The binder covered a patch of strands and loops on a putative methyltransferase from Candidatus Karelsulcia muelleri, where exposed aromatic and aliphatic side chains lay among several lysines. All structures and effects on binding described here were computed predictions, and none was measured.

Target sequence: MRKGFKDLRTTTDKAKEGMFNILENLIDIKNKNILELFCGSGNISYEFAYRGAKYILCVDLHIRYIKCNIKEFNYYKNIHVMKYDVFSFLRKKTIISYDLIFADPPYKITSDNIIFFIKMILKNKWIKKKGIIILEHSKKNFIKLNIVFKKYFLYRTIKYGYTFFSILELIN

Starting binder, a 78-residue minibinder: DVEEIRDIFRKLKEYDADDDFIFAFAHYLAAELRANNDAVYEVIAERLGLPEEELRRLAGDRERLIRALFKALKRLAR

Predicted starting complex, target first:
Amino acid sequence: MRKGFKDLRTTTDKAKEGMFNILENLIDIKNKNILELFCGSGNISYEFAYRGAKYILCVDLHIRYIKCNIKEFNYYKNIHVMKYDVFSFLRKKTIISYDLIFADPPYKITSDNIIFFIKMILKNKWIKKKGIIILEHSKKNFIKLNIVFKKYFLYRTIKYGYTFFSILELIN
Amino acid sequence: DVEEIRDIFRKLKEYDADDDFIFAFAHYLAAELRANNDAVYEVIAERLGLPEEELRRLAGDRERLIRALFKALKRLAR
Repeated sequence: MRKGFKDLRTTTDKAKEGMFNILENLIDIKNKNILELFCGSGNISYEFAYRGAKYILCVDLHIRYIKCNIKEFNYYKNIHVMKYDVFSFLRKKTIISYDLIFADPPYKITSDNIIFFIKMILKNKWIKKKGIIILEHSKKNFIKLNIVFKKYFLYRTIKYGYTFFSILELIN
Repeated sequence: DVEEIRDIFRKLKEYDADDDFIFAFAHYLAAELRANNDAVYEVIAERLGLPEEELRRLAGDRERLIRALFKALKRLAR
């Protein structure tokens, strides 16, 4: 039995489950286009696919784990994984705008860098007008993000232990 | 959505995309075709310059469909 492995994943799994319970009241995932930034293992994208997302693009510099998982299980045909630096990716203007963007940036990311990439998402049209941005972050970012995001979004934050999910809906 | 797809093709004409982005777009179009929207086939076939019946035949083989879409998109994107 892998005690350390199980312990590390328990809090994160419960936090993500809680986030999806709330998300069900905000948006129907069925037939939606979803962008996941900093996708890691792909667990969030697997859940979006299970809930009926039409298309999921996953962007990360480190994609070996998620590619192996998708290939091995062959369950998630609507997920495409792109090895790309997320900041370089977002600097381009997009031809596809998404219904939902989920971002789980590196733990060490600064609040200023989070604000910067959210601004790039808006500037370069990565999110639809009525789209939802979900940002997973730590407590250290909460105060500054709260102050900034309340000015520009219909904004909600969900806390599960040390993990925060900020849900950003564009006003208008 | 047909209007969303038409808008995307209008943007593609001036898009300086690398192969990674074109490949992601090919996956996007494949997902649209698998949603069984007949109107989507006509629009995508027209914009890519492919026979609609060929596109419908390819839809049964996702990997072949994606490769065909990627090839056609590269031609359009310069």

The binder's second helix made most of the contacts, reaching the target's Lys54, Tyr55, His80, Tyr84 and Ile96. Its first helix and the following loop lay along the target's Lys93 to Ile95. Each round altered the reference, meaning the best design so far, which was initially the starting binder.

## Round 1: I8V+D18Y

The binder's Ile8, in the first helix, rested against target Ile95, and its loop residue Asp18 hydrogen-bonded to target Tyr84. For I8V+D18Y, the model expected binding to fall sharply, and the reference stood.

Val8 still reached Ile95, but Tyr18 only grazed Tyr84, and the binder's Asp20 and Phe23 lost contact with target Tyr84 and His80, respectively. Trading a compact hydrogen-bond acceptor for a bulky ring may have unsettled this end of the interface.

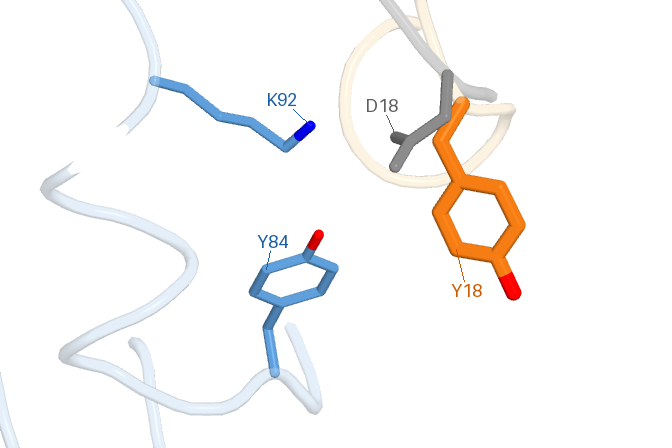
D18Y beside target Tyr84 and Lys92, with the old side chain in gray, the new one in orange and target residues in blue. In every panel, a dashed line is a polar contact in that particular model; only those that persist from model to model count as bonds in the text.

## Round 2: Y15D+R62Y

The binder's loop residue Tyr15 lay against target Ile95 and hydrogen-bonded to the Lys93 backbone. Its Arg62, in the fifth helix, touched target Lys77 and bonded to that residue's backbone. Y15D+R62Y appeared detrimental to predicted binding and was dropped.

Tyr62 kept both interactions, whereas Asp15 scarcely reached Lys93 or Ile95. Aspartate was probably too short to cover this stretch of the target.

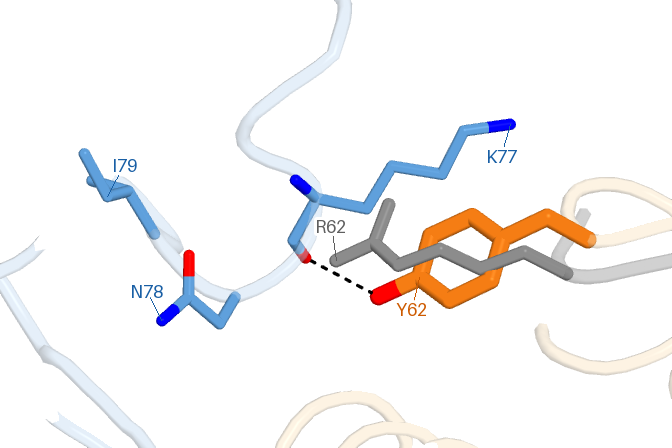
R62Y with target Lys77, Asn78 and Ile79.

## Round 3: K11R+A35Q

Lys11, in the binder's first helix, leaned on target Ile95, while Ala35, in the second, just brushed target Lys54. Relative to the reference, K11R+A35Q made a better predicted binder, and both replacements were carried forward.

Arg11 kept the side-chain contact and added a hydrogen bond to the Ile95 backbone, a natural role for a long residue tipped with several donors. Gln35 extended far enough to settle against Lys54. Either or both could have supplied the gain.

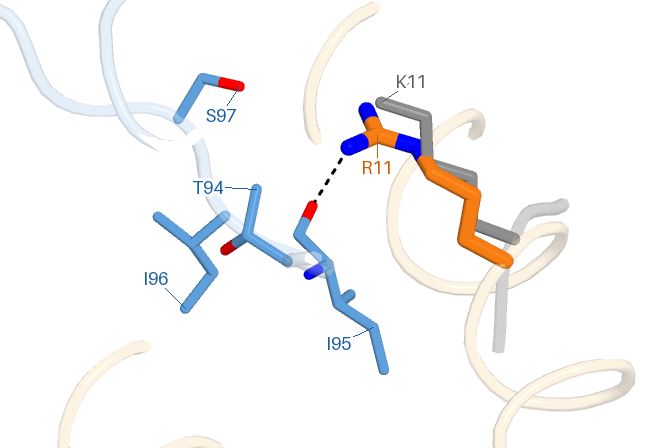
K11R with target Thr94, Ile95, Ile96 and Ser97.

## Round 4: D16S+Q35E

The binder's loop residue Asp16 had no lasting target contact, and its Gln35 lay against target Lys54. The D16S+Q35E variant probably bound less strongly, according to the model, and was set aside.

Ser16 also stayed clear of the target, while Glu35 only skimmed target Asn31 and Lys54. An acid near a lysine might look attractive, but no salt bridge formed. The diminished contact was a plausible cause, though an effect of Ser16 on the binder's loop could not be excluded.

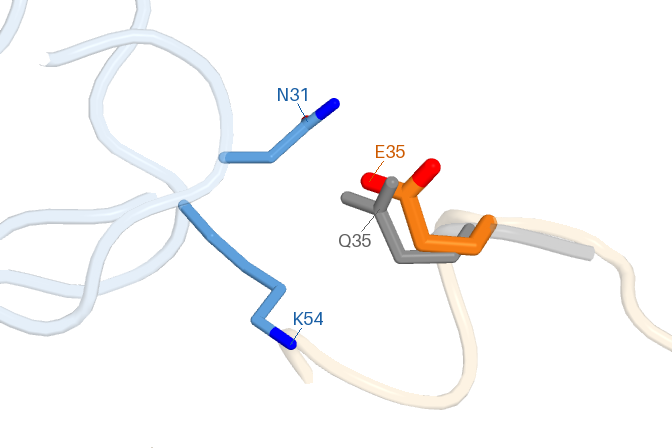
Q35E with target Asn31 and Lys54.

## Round 5: Y15R+H27S

In the reference, binder Tyr15 touched target Ile95, and His27, in the second helix, both touched and hydrogen-bonded to target His80. Y15R+H27S left an equally good binder in the prediction, so the reference was unchanged.

Arg15 lay along target Lys93 and bonded to its backbone. Ser27 stayed against His80 but made its hydrogen bond to target Tyr55. New polar contacts seemed to compensate for the old ones.

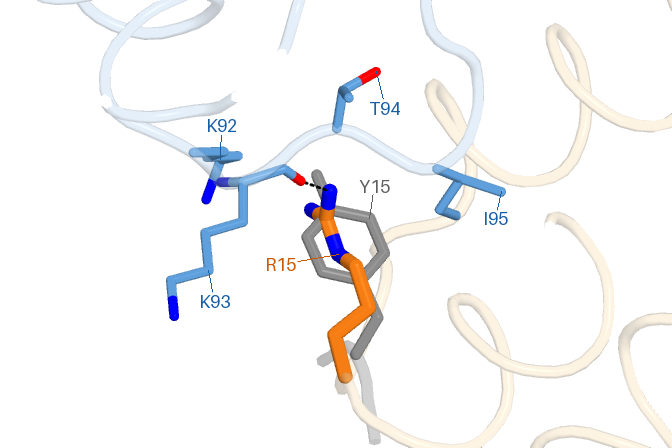
Y15R with target Lys92, Lys93, Thr94 and Ile95.

## Round 6: R11M+Q35Y

The binder's Arg11 held target Ile95 by side-chain contact and a backbone hydrogen bond, and its Gln35 met target Lys54. With R11M+Q35Y, binding was expected to drop steeply, and neither replacement was kept.

Tyr35 touched target Lys54 and Asn31, bonding to the latter, and the backbone of binder Asp16 gained a bond to target Lys92. Met11 still touched Ile95 but had no donor for its backbone. That loss may have outweighed the additions, although contacts alone hardly explained so large a decline.

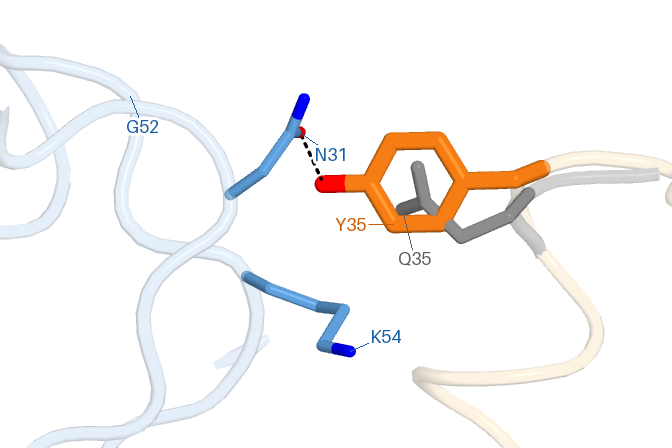
Q35Y with target Asn31, Gly52 and Lys54.

## Round 7: I8V+Y28F+N37D

The binder's Ile8 touched target Ile95 and Ile96, its second-helix Tyr28 sat against target Tyr55 and Ile96, and its loop residue Asn37 had no stable target partner. I8V+Y28F+N37D appeared inconsequential for predicted binding and was not adopted.

Val8 and Phe28 kept the same partners, Asp37 remained out of contact, and binder Glu4 gained a hydrogen bond to target Asn33. The hydroxyl at 28 seemed dispensable. The tolerance of Val8 also pointed to D18Y as the likelier problem in round 1.

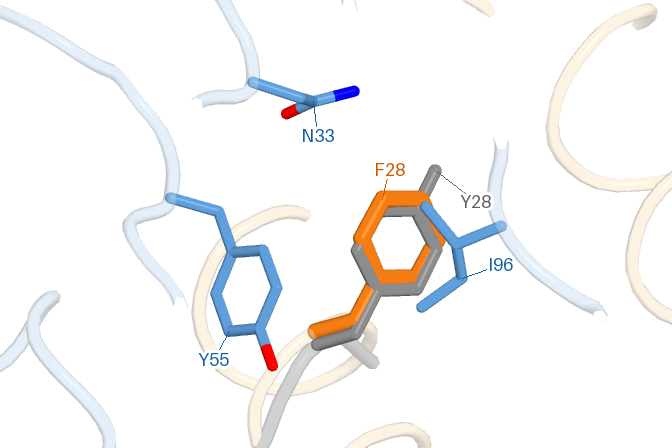
Y28F with target Asn33, Tyr55 and Ile96.

## Round 8: E4M+R11L+F25P

In the binder's first helix, Glu4 formed a salt bridge with target Lys128, and Arg11 bonded to the target's Ile95 backbone. Phe25, in the second helix, covered target Ile95 and Ile96. E4M+R11L+F25P made a far poorer predicted binder than the reference and was discarded.

Met4 lost the salt bridge and made only glancing contacts, while Leu11 touched Ile95 without bonding to it. Pro25 still met both isoleucines, but proline lacks the backbone NH that a helix needs. Any of the three could have contributed.

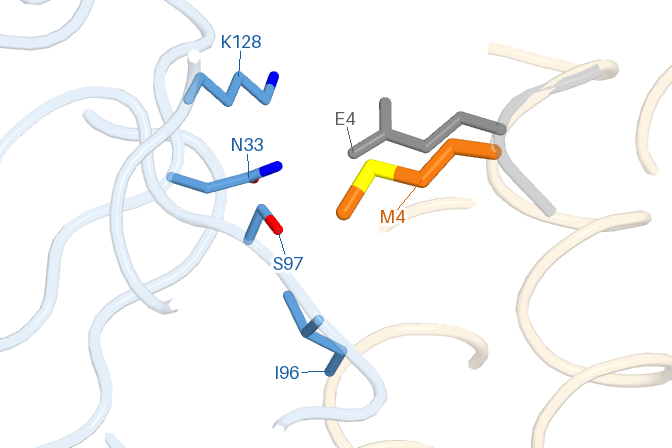
E4M with target Asn33, Ile96, Ser97 and Lys128.

## Round 9: F25L+Y28F+R62Q

The binder's Phe25 lay over target Ile95 and Ile96, its Tyr28 over Tyr55 and Ile96, and its Arg62 against Lys77, with a bond to that backbone. The F25L+Y28F+R62Q variant was predicted to bind more strongly and became the reference.

Leu25 and Phe28 kept their partners, and Gln62 retained only the hydrogen bond. Binder Ile8 lost touch with target Ile96, so added contacts did not explain the gain. Leucine may have fitted the isoleucines better, or glutamine may have helped by removing a positive charge beside Lys77.

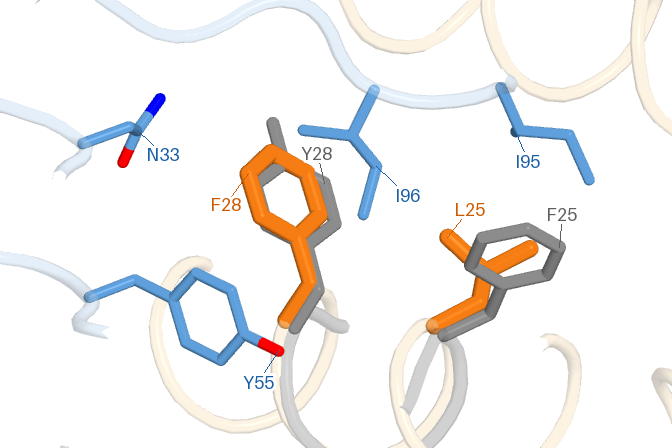
Y28F and F25L with target Asn33, Tyr55, Ile95 and Ile96.

## Round 10: R11A+Y15L+H27Q

The binder's Arg11 bonded to the target's Ile95 backbone, its Tyr15 spanned target Lys93 to Ile95, and its His27 bonded to target His80. R11A+Y15L+H27Q left a much weaker binder in the model, and the reference stayed.

Ala11 lost steady contact altogether, Leu15 missed Thr94, and Gln27 touched His80 without a hydrogen bond. Binder Ala24 also parted from target Leu57. Every variant that put a nonpolar residue at 11 had fared badly, suggesting that a donor there mattered, though other replacements always accompanied it.

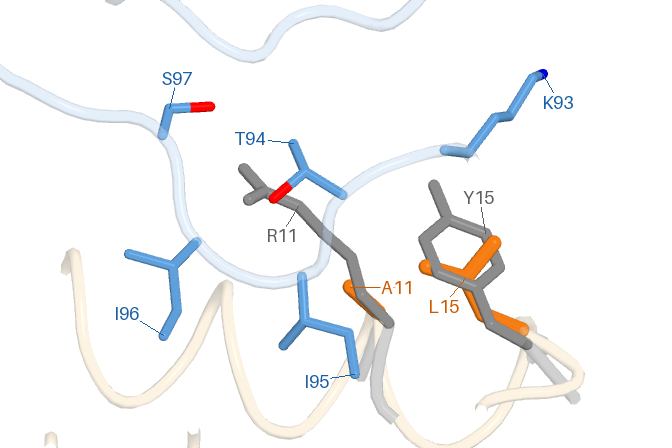
Y15L and R11A with target Lys93, Thr94, Ile95, Ile96 and Ser97.

## Round 11: D18A+F23E+F28L

The binder's Asp18 bonded to target Tyr84, while in the second helix Phe23 met target His80 and Phe28 met target Tyr55 and Ile96. For D18A+F23E+F28L, the model expected a large fall in binding, and the set was dropped.

Glu23 and Leu28 kept their partners, but Ala18 no longer held the target. Binder Asp20 again left Tyr84, and binder Arg34 lost a bond to the target's Lys77 backbone. The echo of round 1 implicated Asp18, although removing two aromatic rings may also have been costly.

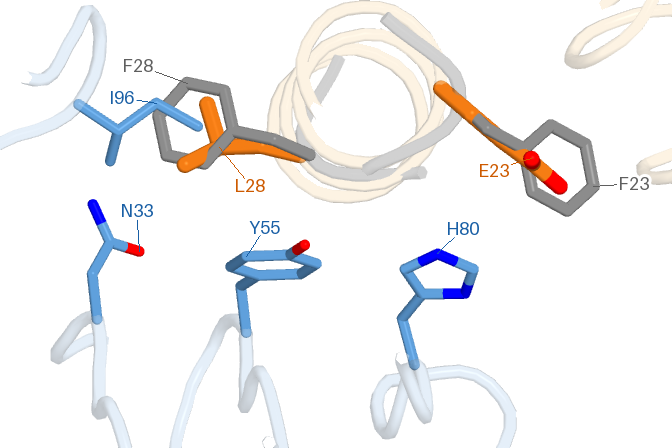
F28L and F23E with target Asn33, Tyr55, His80 and Ile96.

## Round 12: I8V+F21Q+Q62N

The binder's Ile8 touched target Ile95, and its Gln62 bonded to the target's Lys77 backbone. Phe21, in the second helix, nestled among target Tyr84, Phe89, Lys92 and Trp126. I8V+F21Q+Q62N appeared to make little difference to predicted binding and was not carried forward.

Val8 kept its contact, and Asn62 touched Lys77 without the bond. Gln21 gave up the aromatic partners but stayed against Lys92 and bonded to the target's Lys93 backbone. Binder Arg11 switched its bonding to the target's Thr94 backbone and Ser97, and binder Glu4 bonded to target Asn33. These polar gains may have offset the lost ring.

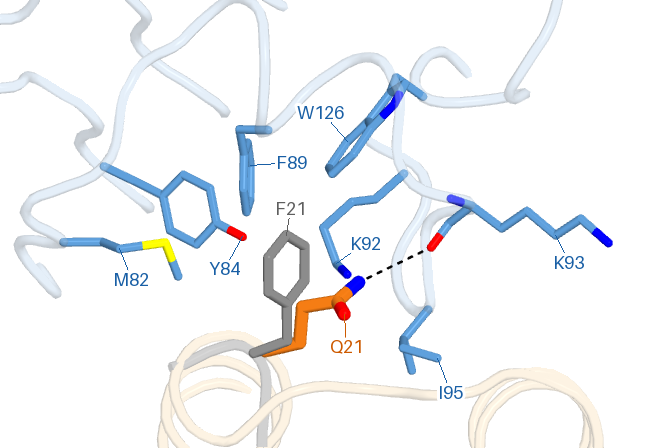
F21Q with target Met82, Tyr84, Phe89, Lys92, Lys93, Ile95 and Trp126.

## Round 13: A24Q+L25V+F28E

In the binder's second helix, Ala24 touched target Leu57 and bonded through its backbone to target Tyr55. Leu25 covered target Ile95 and Ile96, and Phe28 covered Tyr55 and Ile96. A24Q+L25V+F28E made a much poorer predicted binder, leaving the reference in place.

Gln24 bonded to target Tyr98, but the backbone bond to Tyr55 disappeared. Val25 lost Ile96, and binder Ile8 lost Ile95. Glu28 bonded to target Asn33 yet placed a charge against Tyr55 and Ile96. The new hydrogen bonds probably could not repay the disruption of this hydrophobic center.

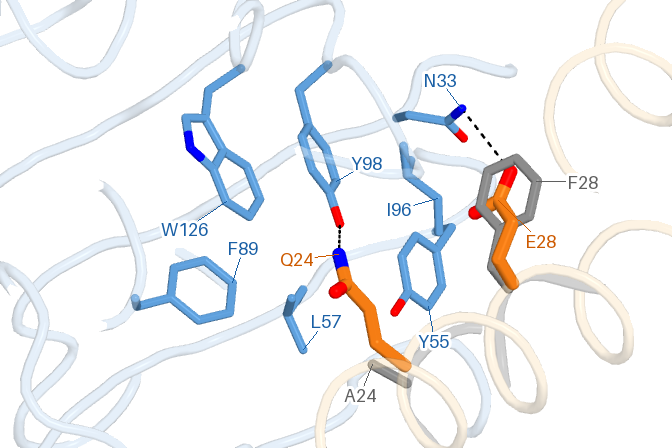
A24Q and F28E with target Asn33, Tyr55, Leu57, Phe89, Ile96, Tyr98 and Trp126.

## Round 14: A24Q+E32W

The binder's Ala24 sat against target Leu57 with its backbone bonded to Tyr55, and Glu32, further along the helix, formed a salt bridge with target Lys54. The A24Q+E32W variant was predicted to bind far less strongly and was set aside.

Gln24 reached target Leu57, His80, Met82 and Tyr98, again at the expense of the Tyr55 bond. Trp32 touched Lys54 but could not pair with its charge. Binder Asp18 and Gln62 also lost their bonds to the target, suggesting that the added bulk had shifted the binder.

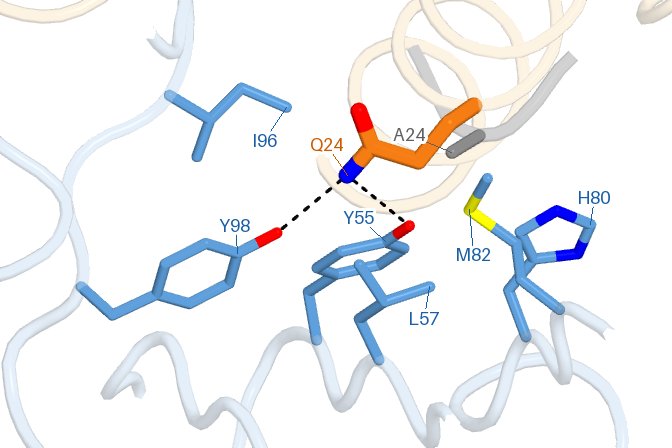
A24Q with target Tyr55, Leu57, His80, Met82, Ile96 and Tyr98.

## Round 15: I8V+F21Q

The binder's Ile8 rested on target Ile95, and its Phe21 sat among target Tyr84, Phe89, Lys92 and Trp126. I8V+F21Q left a binder predicted to be about as good as the reference, which was retained.

Val8 stayed on Ile95, Gln21 again bonded to the target's Lys93 backbone, and binder Arg11 and Glu4 rearranged as in round 12. Since the two variants differed only at 62, the choice of asparagine or glutamine there seemed to matter little.

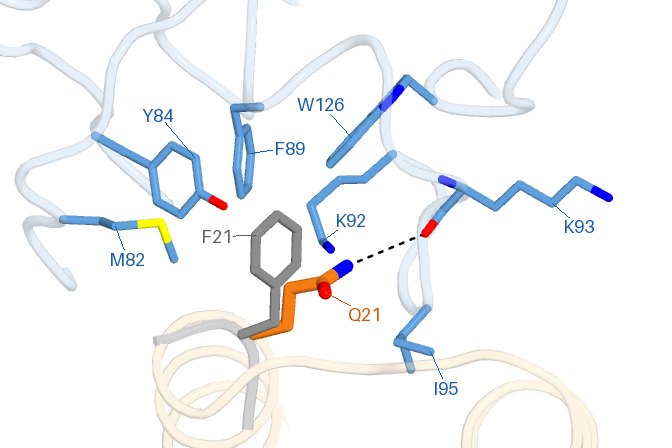
F21Q with target Met82, Tyr84, Phe89, Lys92, Lys93, Ile95 and Trp126.

## What the target wanted

The best design came from round 9 and carried K11R+F25L+Y28F+A35Q+R62Q. Its interface was modelled with confidence, and it was predicted to bind better than the start.

Final binder: DVEEIRDIFRRLKEYDADDDFIFALAHFLAAELRQNNDAVYEVIAERLGLPEEELRRLAGDQERLIRALFKALKRLAR

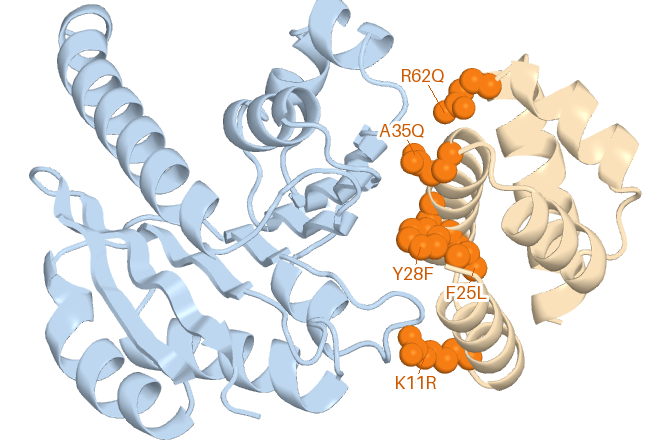
The whole final complex, with the target in pale blue, the binder in pale orange and side chains that differ from the start as orange spheres.

Because replacements always came in groups, the preferences at individual positions were inferences. The predictions favored a hydrophobic center on the binder's second helix: a small Ala24 near target Tyr55 and Leu57, Leu25 over Ile95 and Ile96, and an aromatic ring at 28 against Tyr55 and Ile96.

Around it, they favored binder Arg11 donating to the target's Thr94 to Ser97 loop, Asp18 bonding to Tyr84, and neutral Gln35 beside Lys54. The best design also kept the salt bridges from binder Glu4 and Glu32 to target Lys128 and Lys54. There appeared to be room for valine at binder position 8, arginine at 15, glutamine at 21, serine at 27, and either amide at 62.

The predictions argued against nonpolar residues at 11, removal of Asp18, extra bulk at 24, proline within the second helix, and acids at 15, 28 or 35. New contacts elsewhere did not rescue designs that had given up the anchors at 11, 18 or 24.